Substitutions in a nanobody against DNA topoisomerase

Target, DNA topoisomerase (ATP-hydrolyzing) from Actinomycetota: MTDDVRRAKDRLLHNLRLQEHVFAGVAAALPRWLEVCGAVAESEDRADAVARVGALLDLDAEQATAVLDLQVRRFSRGERADIDEQLAELRQQIDAVDLGV

Starting nanobody, numbered sequentially along the chain: QVQLQESGGGLVQAGDSLRLSCAASGRTYIIGAVGWFRQAPGKEREFVAGIRTVGTKTHYADFVKGRFTISRDNVKNTVYLQMNSLKPEDTAVYYCAAGMFFSGAPSPESLDYWGQGTQVTVSS

Here is the predicted structure of the unmutated complex.
């Protein structure tokens, strides 16, 4: 039981950190959407767009891919506030799970 | 990349309860919200309930009126819809859907991933 609880906690924490990582990349992109669109408009294809967005925002390919999959309406101030709230809650949950060790 | 699979539908009598499940697999870490929608014959797909995958935020359509409860199990990557006091007008195909963003009553167009649906039939 203790080993099963520890493994479940470790899997949860791993997934939360992956989620936080991707959501942080999206949060970085939303207020700079004009720059993101400019980088995409100059690209040759999807792979080049991922690389250019990654270089622009200092993101890895997973984060840059998530940015490219955003609908344009997600750049509104209200949608930005939603992702910021989710990120704050993610970080709180990561801290809470960590402290339980 | 994300797969959603509903289960738990069926035929029940008015007043009965039913619990739907939505199991997520694949790149589930890109999902920030899961919602339930329903579609009756000849009608548009309508929002039922939604839950953020982290934190405590939920939202319910007005017609739910406390009869349904949405919940989640993040270890199993599963979202549940507990439906109590079912009425014949609740008869529909129920779909789970997921996306990165949580909004109050999202339109179907704003969700990126959809399940195949599960039939709920409530006889009078």
């Amino acid at each position: 039981m203790t080993d099963d609880v520890r493994r479940a906690k470790d899997r949860l924490l791993h997934n939360l950190r992956l989620q936080e990582h991707v959501f942080a990349g999206v949060a970085a992109a939303l207020p700079r959407w004009l720059e993101v669109c400019g980088a995409v408009a100059e690209s040759e294809d999807r792979a080049d767009a991922v690389a250019r967005v990654g270089a622009l925002l200092d993101l890895d390919a997973e984060q840059a891919t998530a940015v490219l999959d955003l609908q344009v309406r997600r750049f509104s101030r209200g949608e930005r506030a939603d992702i910021d709230e989710q990120l704050a809650e993610l970080r709180q949950q990561i801290d809470a799970v960590d402290l339980g060790v | 990349q994300v797969q959603l699979q509903e289960s738990g539908g069926g035929l029940v009598q008015a007043g009965d309860s039913l619990r739907l499940s939505c199991a997520a697999s694949g790149r589930t870490y890109i999902i920030g919200a899961v919602g339930w929608f329903r579609q009756a014959p000849g009608k548009e797909r309508e929002f039922v309930a939604g839950i953020r995958t982290v934190g405590t935020k939920t939202h319910y359509a007005d017609f739910v009126k406390g009869r349904f409860t949405i919940s989640r199990d993040n270890v199993k990557n599963t979202v549940y819809l507990q439906m109590n006091s079912l009425k014949p007008e609740d008869t529909a195909v129920y779909y789970c859907a997921a996306g990165m963003f949580f909004s109050g009553a999202p339109s179907p167009e704003s969700l990126d991933y959809w399940g195949q649906g599960t039939q709920v039939t409530v006889s009078s």

The structures here are models, and every effect on binding is a prediction drawn from them, not a measurement.

Candidate 1. Gly32Ser + Gly104Thr + Pro106Thr. Binder Gly32 in CDR1 grazes target Gln19, Phe23 and Gln86; Gly104 and Pro106 in CDR3 make no lasting contact. Once these substitutions are made, the binder is predicted to grip about as tightly as the starting design, which stays. The pose shifts, Ser32 packs against target Phe23, and Thr104 brushes target Asp82 and Gln86. Binder Met100 loses its packing on target Phe23, so gains and losses may cancel.

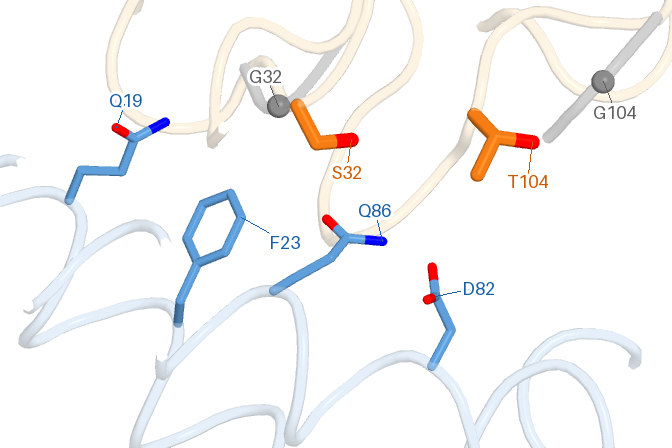
Gly32Ser and Gly104Thr, with old side chains gray, new ones orange, and target Gln19, Phe23, Asp82 and Gln86 blue. Dashes in these pictures mark polar contacts in a single prediction; the discussion ignores those that don't recur across predictions.

Candidate 2. Thr53Lys. Thr53 in CDR2 hydrogen-bonds to target Gln19. With this substitution, predicted affinity rises, and Lys53 is carried forward. Lysine keeps that bond, packs against target Gln19 and adds a hydrogen bond to target Asn15. Its length probably lets it span these amides, a helical turn apart.

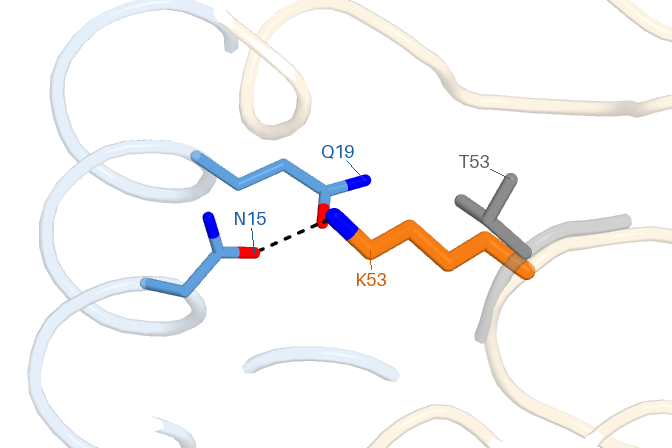
Thr53Lys with target Asn15 and Gln19.

Candidate 3. Arg27Tyr + Gly55Thr + Phe101Leu. Arg27 in CDR1 forms a salt bridge with target Glu62, Gly55 in CDR2 grazes target Glu89, and Phe101 in CDR3 rests against target Leu70, Arg74, Glu79 and Ile83. In predicted binding, the variant is severely impaired and is dropped. No reliable pose emerges. Losing the charge pair or the aromatic bulk could matter, but neither is isolated.

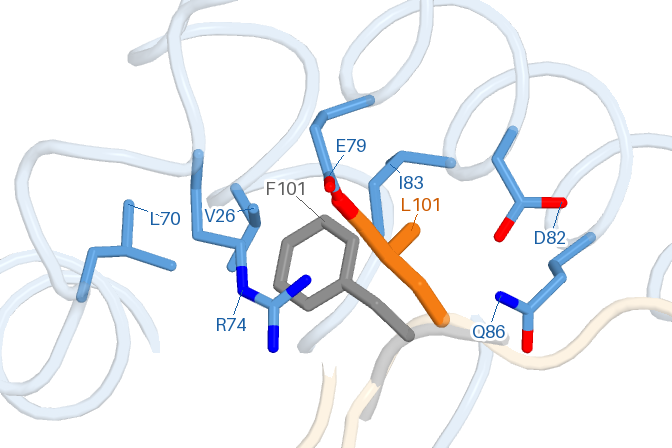
Phe101Leu with target Leu70, Arg74, Glu79, Ile83 and their neighbors.

Candidate 4. Ser103Lys. Ser103 in CDR3 lightly touches target Glu79. The change seems to do nothing for predicted binding and is not kept. Lysine only brushes target Gly78 and finds no salt bridge, which may explain why the added charge brings no benefit.

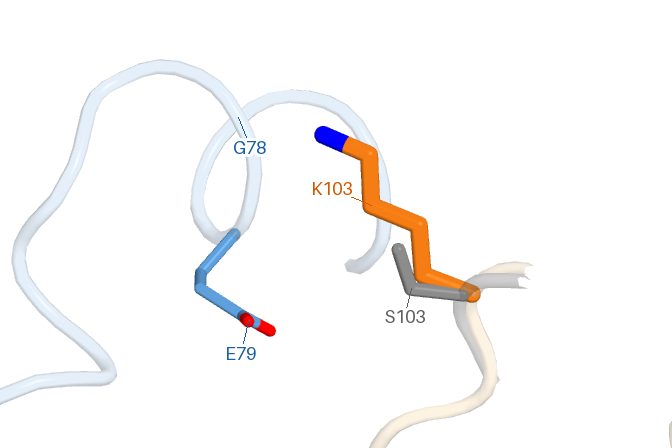
Ser103Lys with target Gly78 and Glu79.

Candidate 5. Thr28Leu + Tyr29Ser + Arg52Asn. In CDR1, Thr28 hydrogen-bonds to target Asn15, while Tyr29 lies against target Leu18, Gln19, Val22 and Glu62, hydrogen-bonding to the last. Arg52 in CDR2 forms salt bridges with target Asp82, Glu85 and Glu89 and packs against Glu85 and Gln86. The variant behaves in the model as a badly compromised binder and is discarded. Its pose is uncertain; removing the well-packed tyrosine ring is one plausible cause among several.

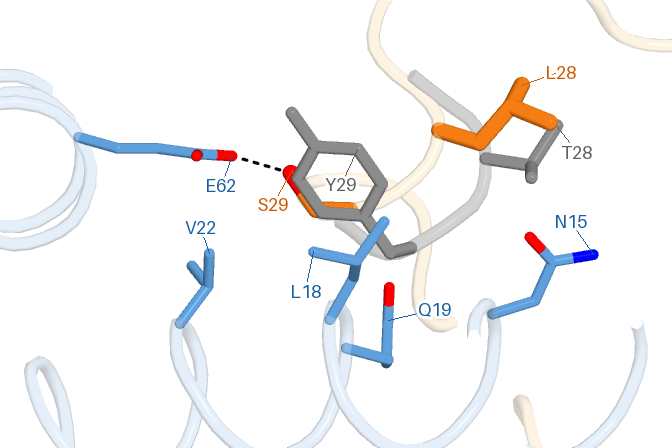
Thr28Leu and Tyr29Ser with target Asn15, Leu18, Gln19, Val22 and Glu62.

Candidate 6. Gly55Asp. Binder Gly55 just reaches target Glu89. The change greatly hurts predicted binding, so glycine stays. Asp55 finds no steady partner, and binder Arg52 loses its salt bridges to target Glu85 and Glu89. Repulsion from this acidic helix is a likely cause, though the loop may also need glycine's flexibility.

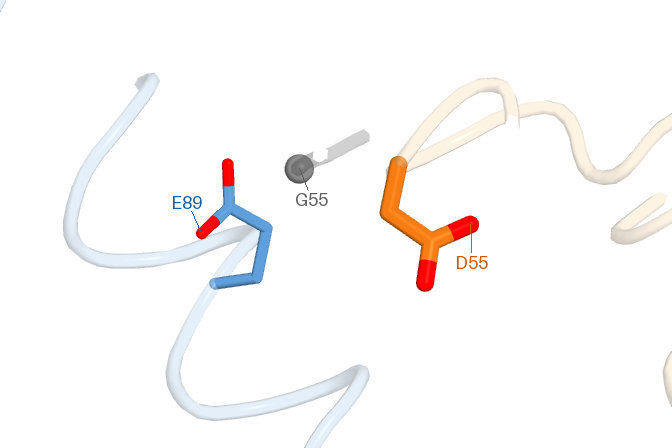
Gly55Asp with target Glu89.

Candidate 7. Met100Ile. Met100 in CDR3 nestles against target Phe23, Val26 and Ile83, with a backbone hydrogen bond to target Gln86. Once isoleucine is in place, the binder is expected to grip far more loosely than the best design so far, so methionine stays. Of those partners, Ile100 keeps only Phe23. A shorter, branched chain apparently cannot span this hydrophobic patch.

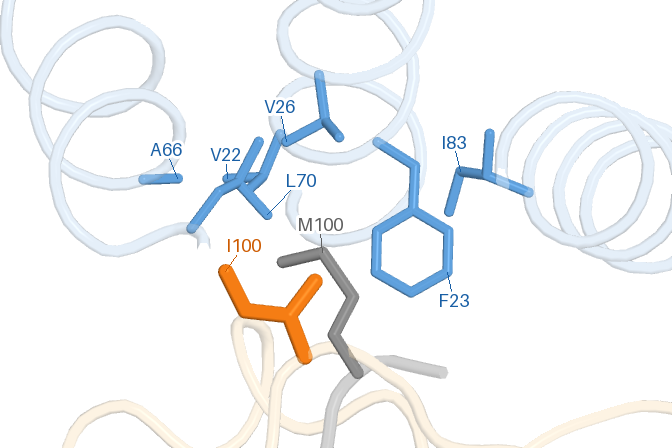
Met100Ile with target Phe23, Val26, Ile83 and their neighbors.

Candidate 8. Val54Ile. Val54 in CDR2 sits against target Glu89 and Leu90. With this substitution, computed affinity falls, and valine is retained. Ile54 additionally reaches target Gln93, but binder Thr28 and Lys53 lose their hydrogen bonds to target Asn15. The extra bulk may nudge the loops out of position.

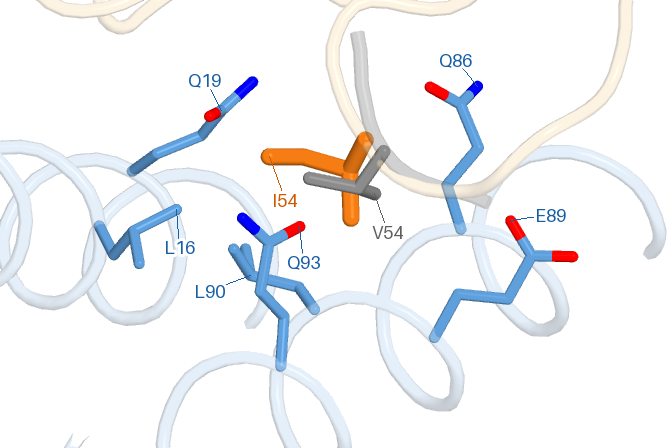
Val54Ile with target Glu89, Leu90, Gln93 and their neighbors.

Candidate 9. Gly32Ser + Ser103Val + Ser110Gln. Binder Gly32 grazes target Gln19, Phe23 and Gln86; in CDR3, Ser103 brushes target Glu79 and Ser110 has a backbone hydrogen bond with target Arg74. In modelled binding, the variant is heavily impaired and is set aside. Ser32 packs against target Phe23 and bonds to Gln86, binder Val103 makes only glancing contact, and Gln110 trades the backbone bond for packing against target Arg73. Binder Met100 also leaves target Ile83. These lost contacts may outweigh the gains, but no single substitution can be blamed.

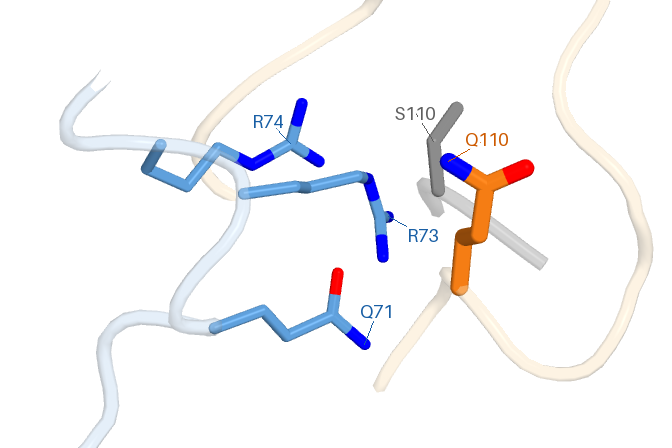
Ser110Gln with target Gln71, Arg73 and Arg74.

Candidate 10. Ser103Lys + Pro106Ser + Ser110Asn. In CDR3, Ser103 brushes target Glu79, Pro106 has no steady contact, and Ser110 makes its backbone bond with target Arg74. The change seems to help predicted binding, and all three substitutions are carried forward. Lys103 lies along target Gly78, Glu79 and Asp82, with a backbone hydrogen bond to the last. Asn110 keeps the bond to target Arg74 and adds one to Arg73, while binder Ser106 stays free. The hydrogen bonds to target Asn15 are lost. Since Ser103Lys alone is neutral, the gain probably needs at least one of its companions.

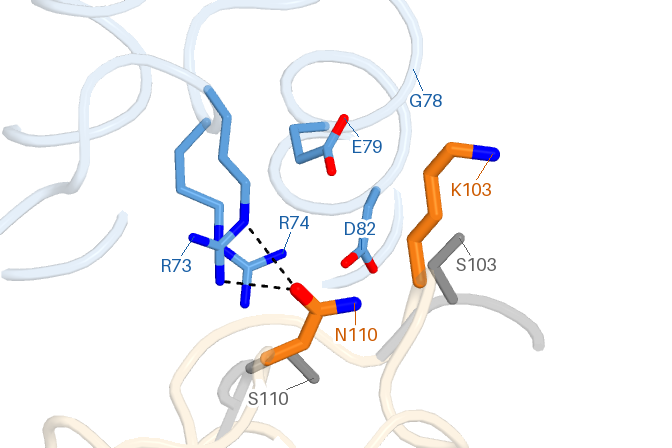
Ser103Lys and Ser110Asn with target Arg73, Arg74, Gly78, Glu79 and Asp82.

Candidate 11. Arg52Asn. Binder Arg52 now packs against target Glu85 and Gln86 and forms salt bridges with Glu85 and Glu89. The variant behaves in the model as an improved binder and becomes the best design so far. Asn52 hydrogen-bonds to target Glu89, binder Thr28 and Lys53 regain target Asn15, and Lys53 bonds again to target Gln19. The smaller residue may let the loops seat better, which also suggests that the loss in candidate 5 involves its CDR1 substitutions.

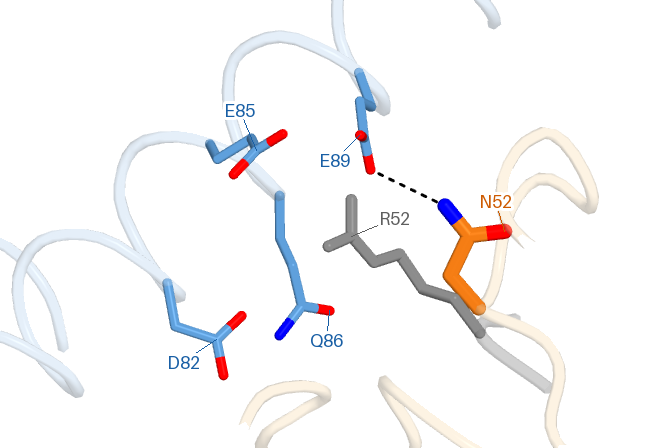
Arg52Asn with target Asp82, Glu85, Gln86 and Glu89.

Candidate 12. Gly104Thr. Binder Gly104 has no lasting target contact. The change sharply hurts computed binding and is dropped. Thr104 has no partner either. Binder Phe101 and Lys103 gain contacts, but Met100 leaves target Val26 and Ile83, and binder Val54 leaves target Leu90. Threonine may reshape CDR3 at a cost that depends on context, since candidate 1 tolerates it with different neighbors and a shifted pose.

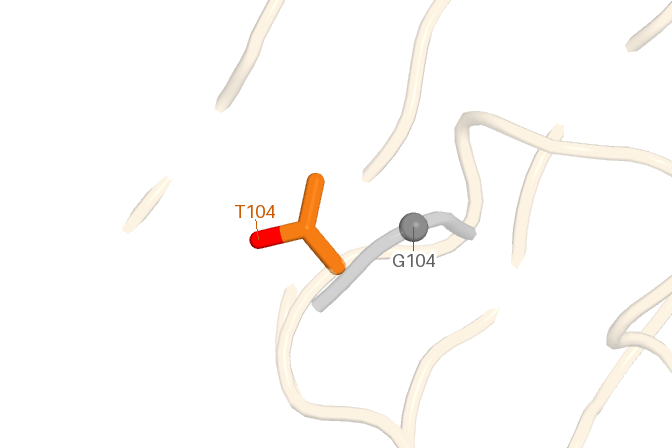
Gly104Thr, with the old binder laid onto the new pose and no target residue near enough to draw.

Candidate 13. Val54Ala. Binder Val54 now rests on target Glu89, Leu90 and Gln93. Once it is trimmed to alanine, the binder is predicted to grip much more loosely than the best design so far, and valine stays. Ala54 loses the packing and has only a backbone hydrogen bond with target Gln93. Together with Val54Ile, this suggests a site sized for valine.

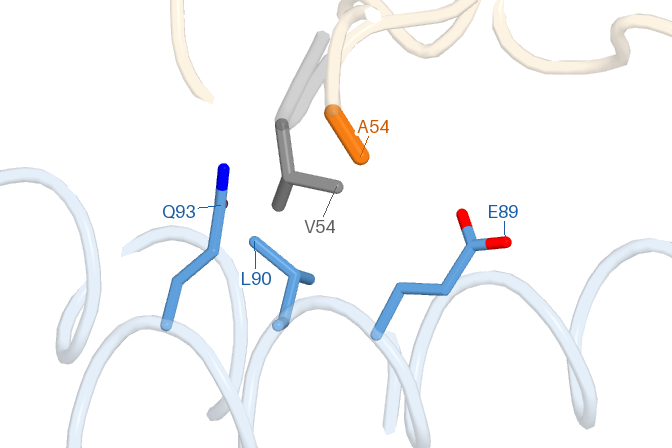
Val54Ala with target Glu89, Leu90 and Gln93.

Candidate 14. Tyr29His. Binder Tyr29 covers target Leu18, Gln19, Val22 and Glu62 and hydrogen-bonds to Glu62. With this substitution, predicted affinity falls, so tyrosine is kept. Histidine retains the same partners, so its own contacts do not explain the drop. Binder Thr28 and Lys53 lose target Asn15, perhaps because the smaller ring seats differently.

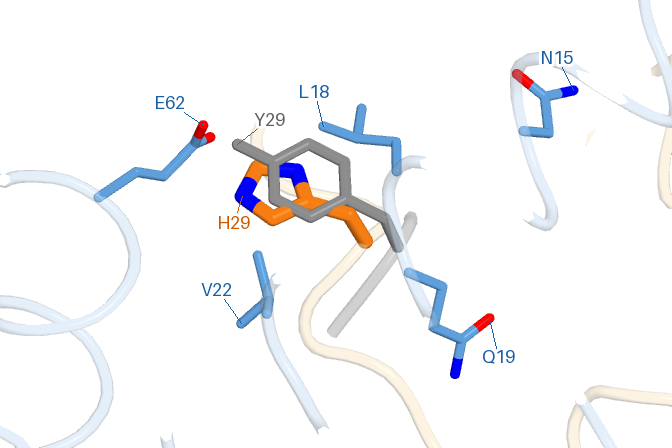
Tyr29His with target Asn15, Leu18, Gln19, Val22 and Glu62.

Candidate 15. Ile30Leu. Ile30 in CDR1 skims target Phe23. In computed binding, the variant is essentially unchanged, and isoleucine stays. Leu30 only brushes target Val22, Phe23 and Ala66; such loose contact probably accommodates either isomer.

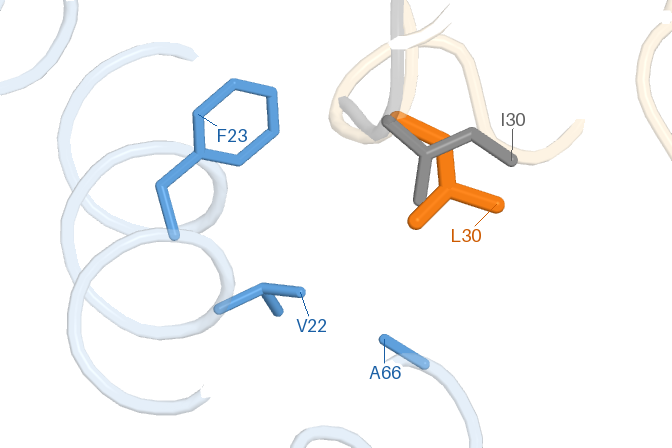
Ile30Leu with target Val22, Phe23 and Ala66.

Candidate 16. Thr56Ile. Thr56 in CDR2 lightly touches target Glu89. The change seems to hurt predicted binding badly and is discarded. Ile56 has no steady contact. Binder Arg27 gains a salt bridge to target Asp69, but binder Thr28 and Lys53 lose their hydrogen bonds to the target. The damage looks indirect, perhaps because threonine's hydroxyl helps shape CDR2.

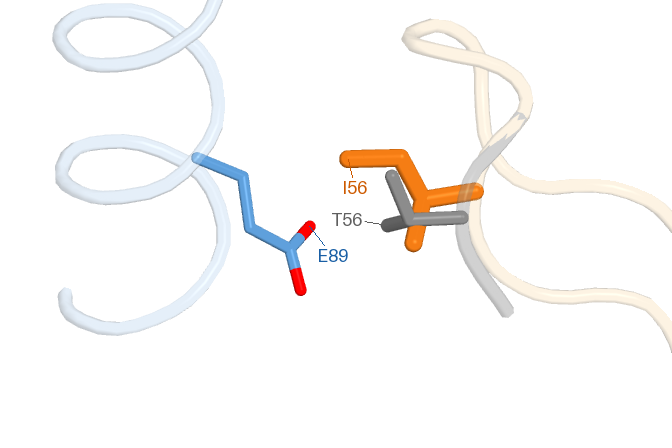
Thr56Ile with target Glu89.

Candidate 17. Asn52Arg + Lys53Trp + Lys103Ser. Binder Asn52 hydrogen-bonds to target Glu89, Lys53 bonds to target Asn15 and Gln19, and binder Lys103 lies against target Gly78 and Asp82. The variant behaves in the model as a severely compromised binder and is dropped. Arg52 recovers its salt bridges and Ser103 holds target Asp82, but Trp53 merely grazes target Gln19. Losing Lys53's bonds and undoing candidate 11 may both contribute.

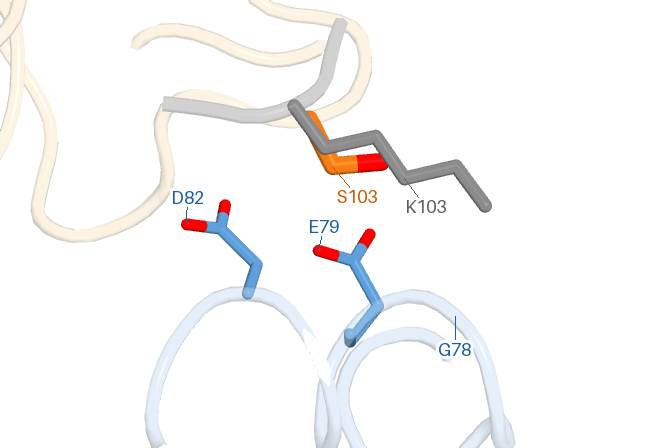
Lys103Ser with target Gly78, Glu79 and Asp82.

Candidate 18. Ile31Met + Gly32Val + Phe102Arg. Binder Ile31 and Phe102 have backbone hydrogen bonds with target Gln19 and Asp82, respectively; binder Gly32 grazes target Gln19, Phe23 and Gln86. The change greatly hurts predicted binding and is not kept. Arg102 forms salt bridges with target Glu85 and Glu89, but both original backbone bonds vanish, Val32 makes only slight contact, and binder Asn52 loses target Glu89. The new charge pairs apparently cannot offset the combined disruption.

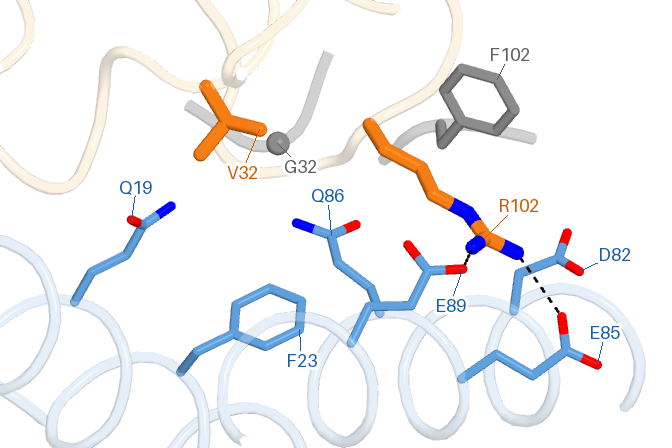
Gly32Val and Phe102Arg with target Gln19, Phe23, Asp82, Glu85, Gln86 and Glu89.

Candidate 19. Ile30Arg. Binder Ile30 skims target Phe23. Once arginine is introduced, the binder is expected to grip far more loosely than the best design so far, so isoleucine stays. Arg30 forms a salt bridge with target Asp69, while binder Thr28 and Lys53 lose target Asn15. Unlike leucine, a long charged chain may displace CDR1 from this largely nonpolar spot.

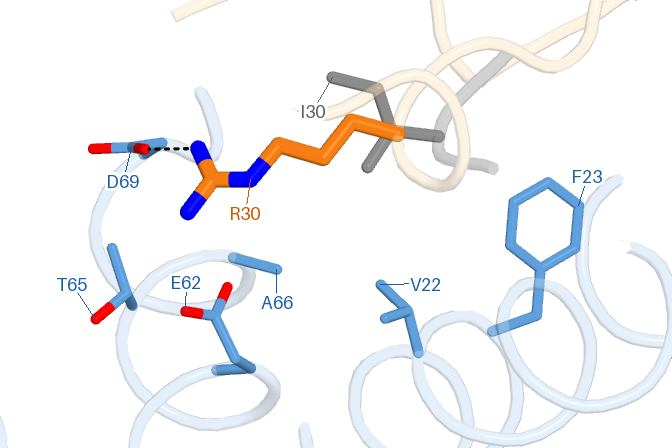
Ile30Arg with target Val22, Phe23, Asp69 and their neighbors.

The best design overall is candidate 11, which carries Arg52Asn + Thr53Lys + Ser103Lys + Pro106Ser + Ser110Asn. It is predicted to bind far better than the starting design, with a confidently modelled interface.

Final sequence: QVQLQESGGGLVQAGDSLRLSCAASGRTYIIGAVGWFRQAPGKEREFVAGINKVGTKTHYADFVKGRFTISRDNVKNTVYLQMNSLKPEDTAVYYCAAGMFFKGASSPENLDYWGQGTQVTVSS

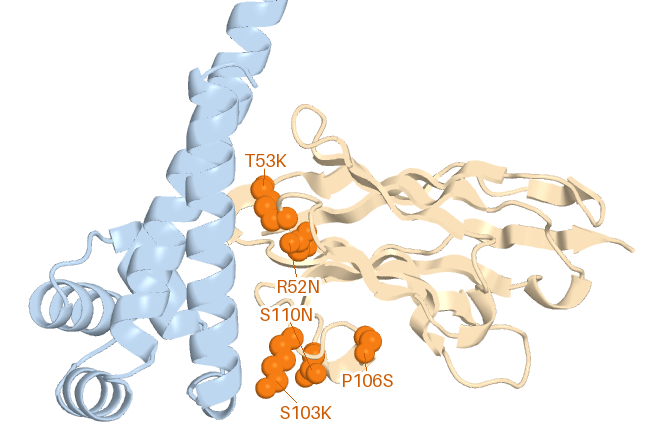
The final complex, with the target pale blue, the binder pale orange and side chains that differ from the start as orange spheres.

The predictions favor a binder with closely fitted packing against the target's helices. In the binder, that means aromatic Tyr29 on target Leu18, Gln19, Val22 and Glu62; flexible Met100 on target Phe23, Val26 and Ile83; and Val54, neither enlarged nor trimmed, on target Glu89, Leu90 and Gln93. Binder Phe101 extends this surface to target Leu70 and Arg74, though it is never varied alone.

Around that core, they favor polar side chains of suitable reach: a long Lys53 for target Asn15 and Gln19, and a compact Asn52 for target Glu89. Binder Lys103 beside target Asp82 and binder Asn110 beside target Arg73 and Arg74 are favored as a set with Ser106. The best design also retains salt bridges from binder Arg27 and Lys57 to target glutamates.

The predictions disfavor an acid at binder position 55, isoleucine at 56 or 100, arginine at 30 and, in the final loop, threonine at 104. An added salt bridge is no assurance of better predicted binding, especially when existing packing or hydrogen bonds are lost along the way.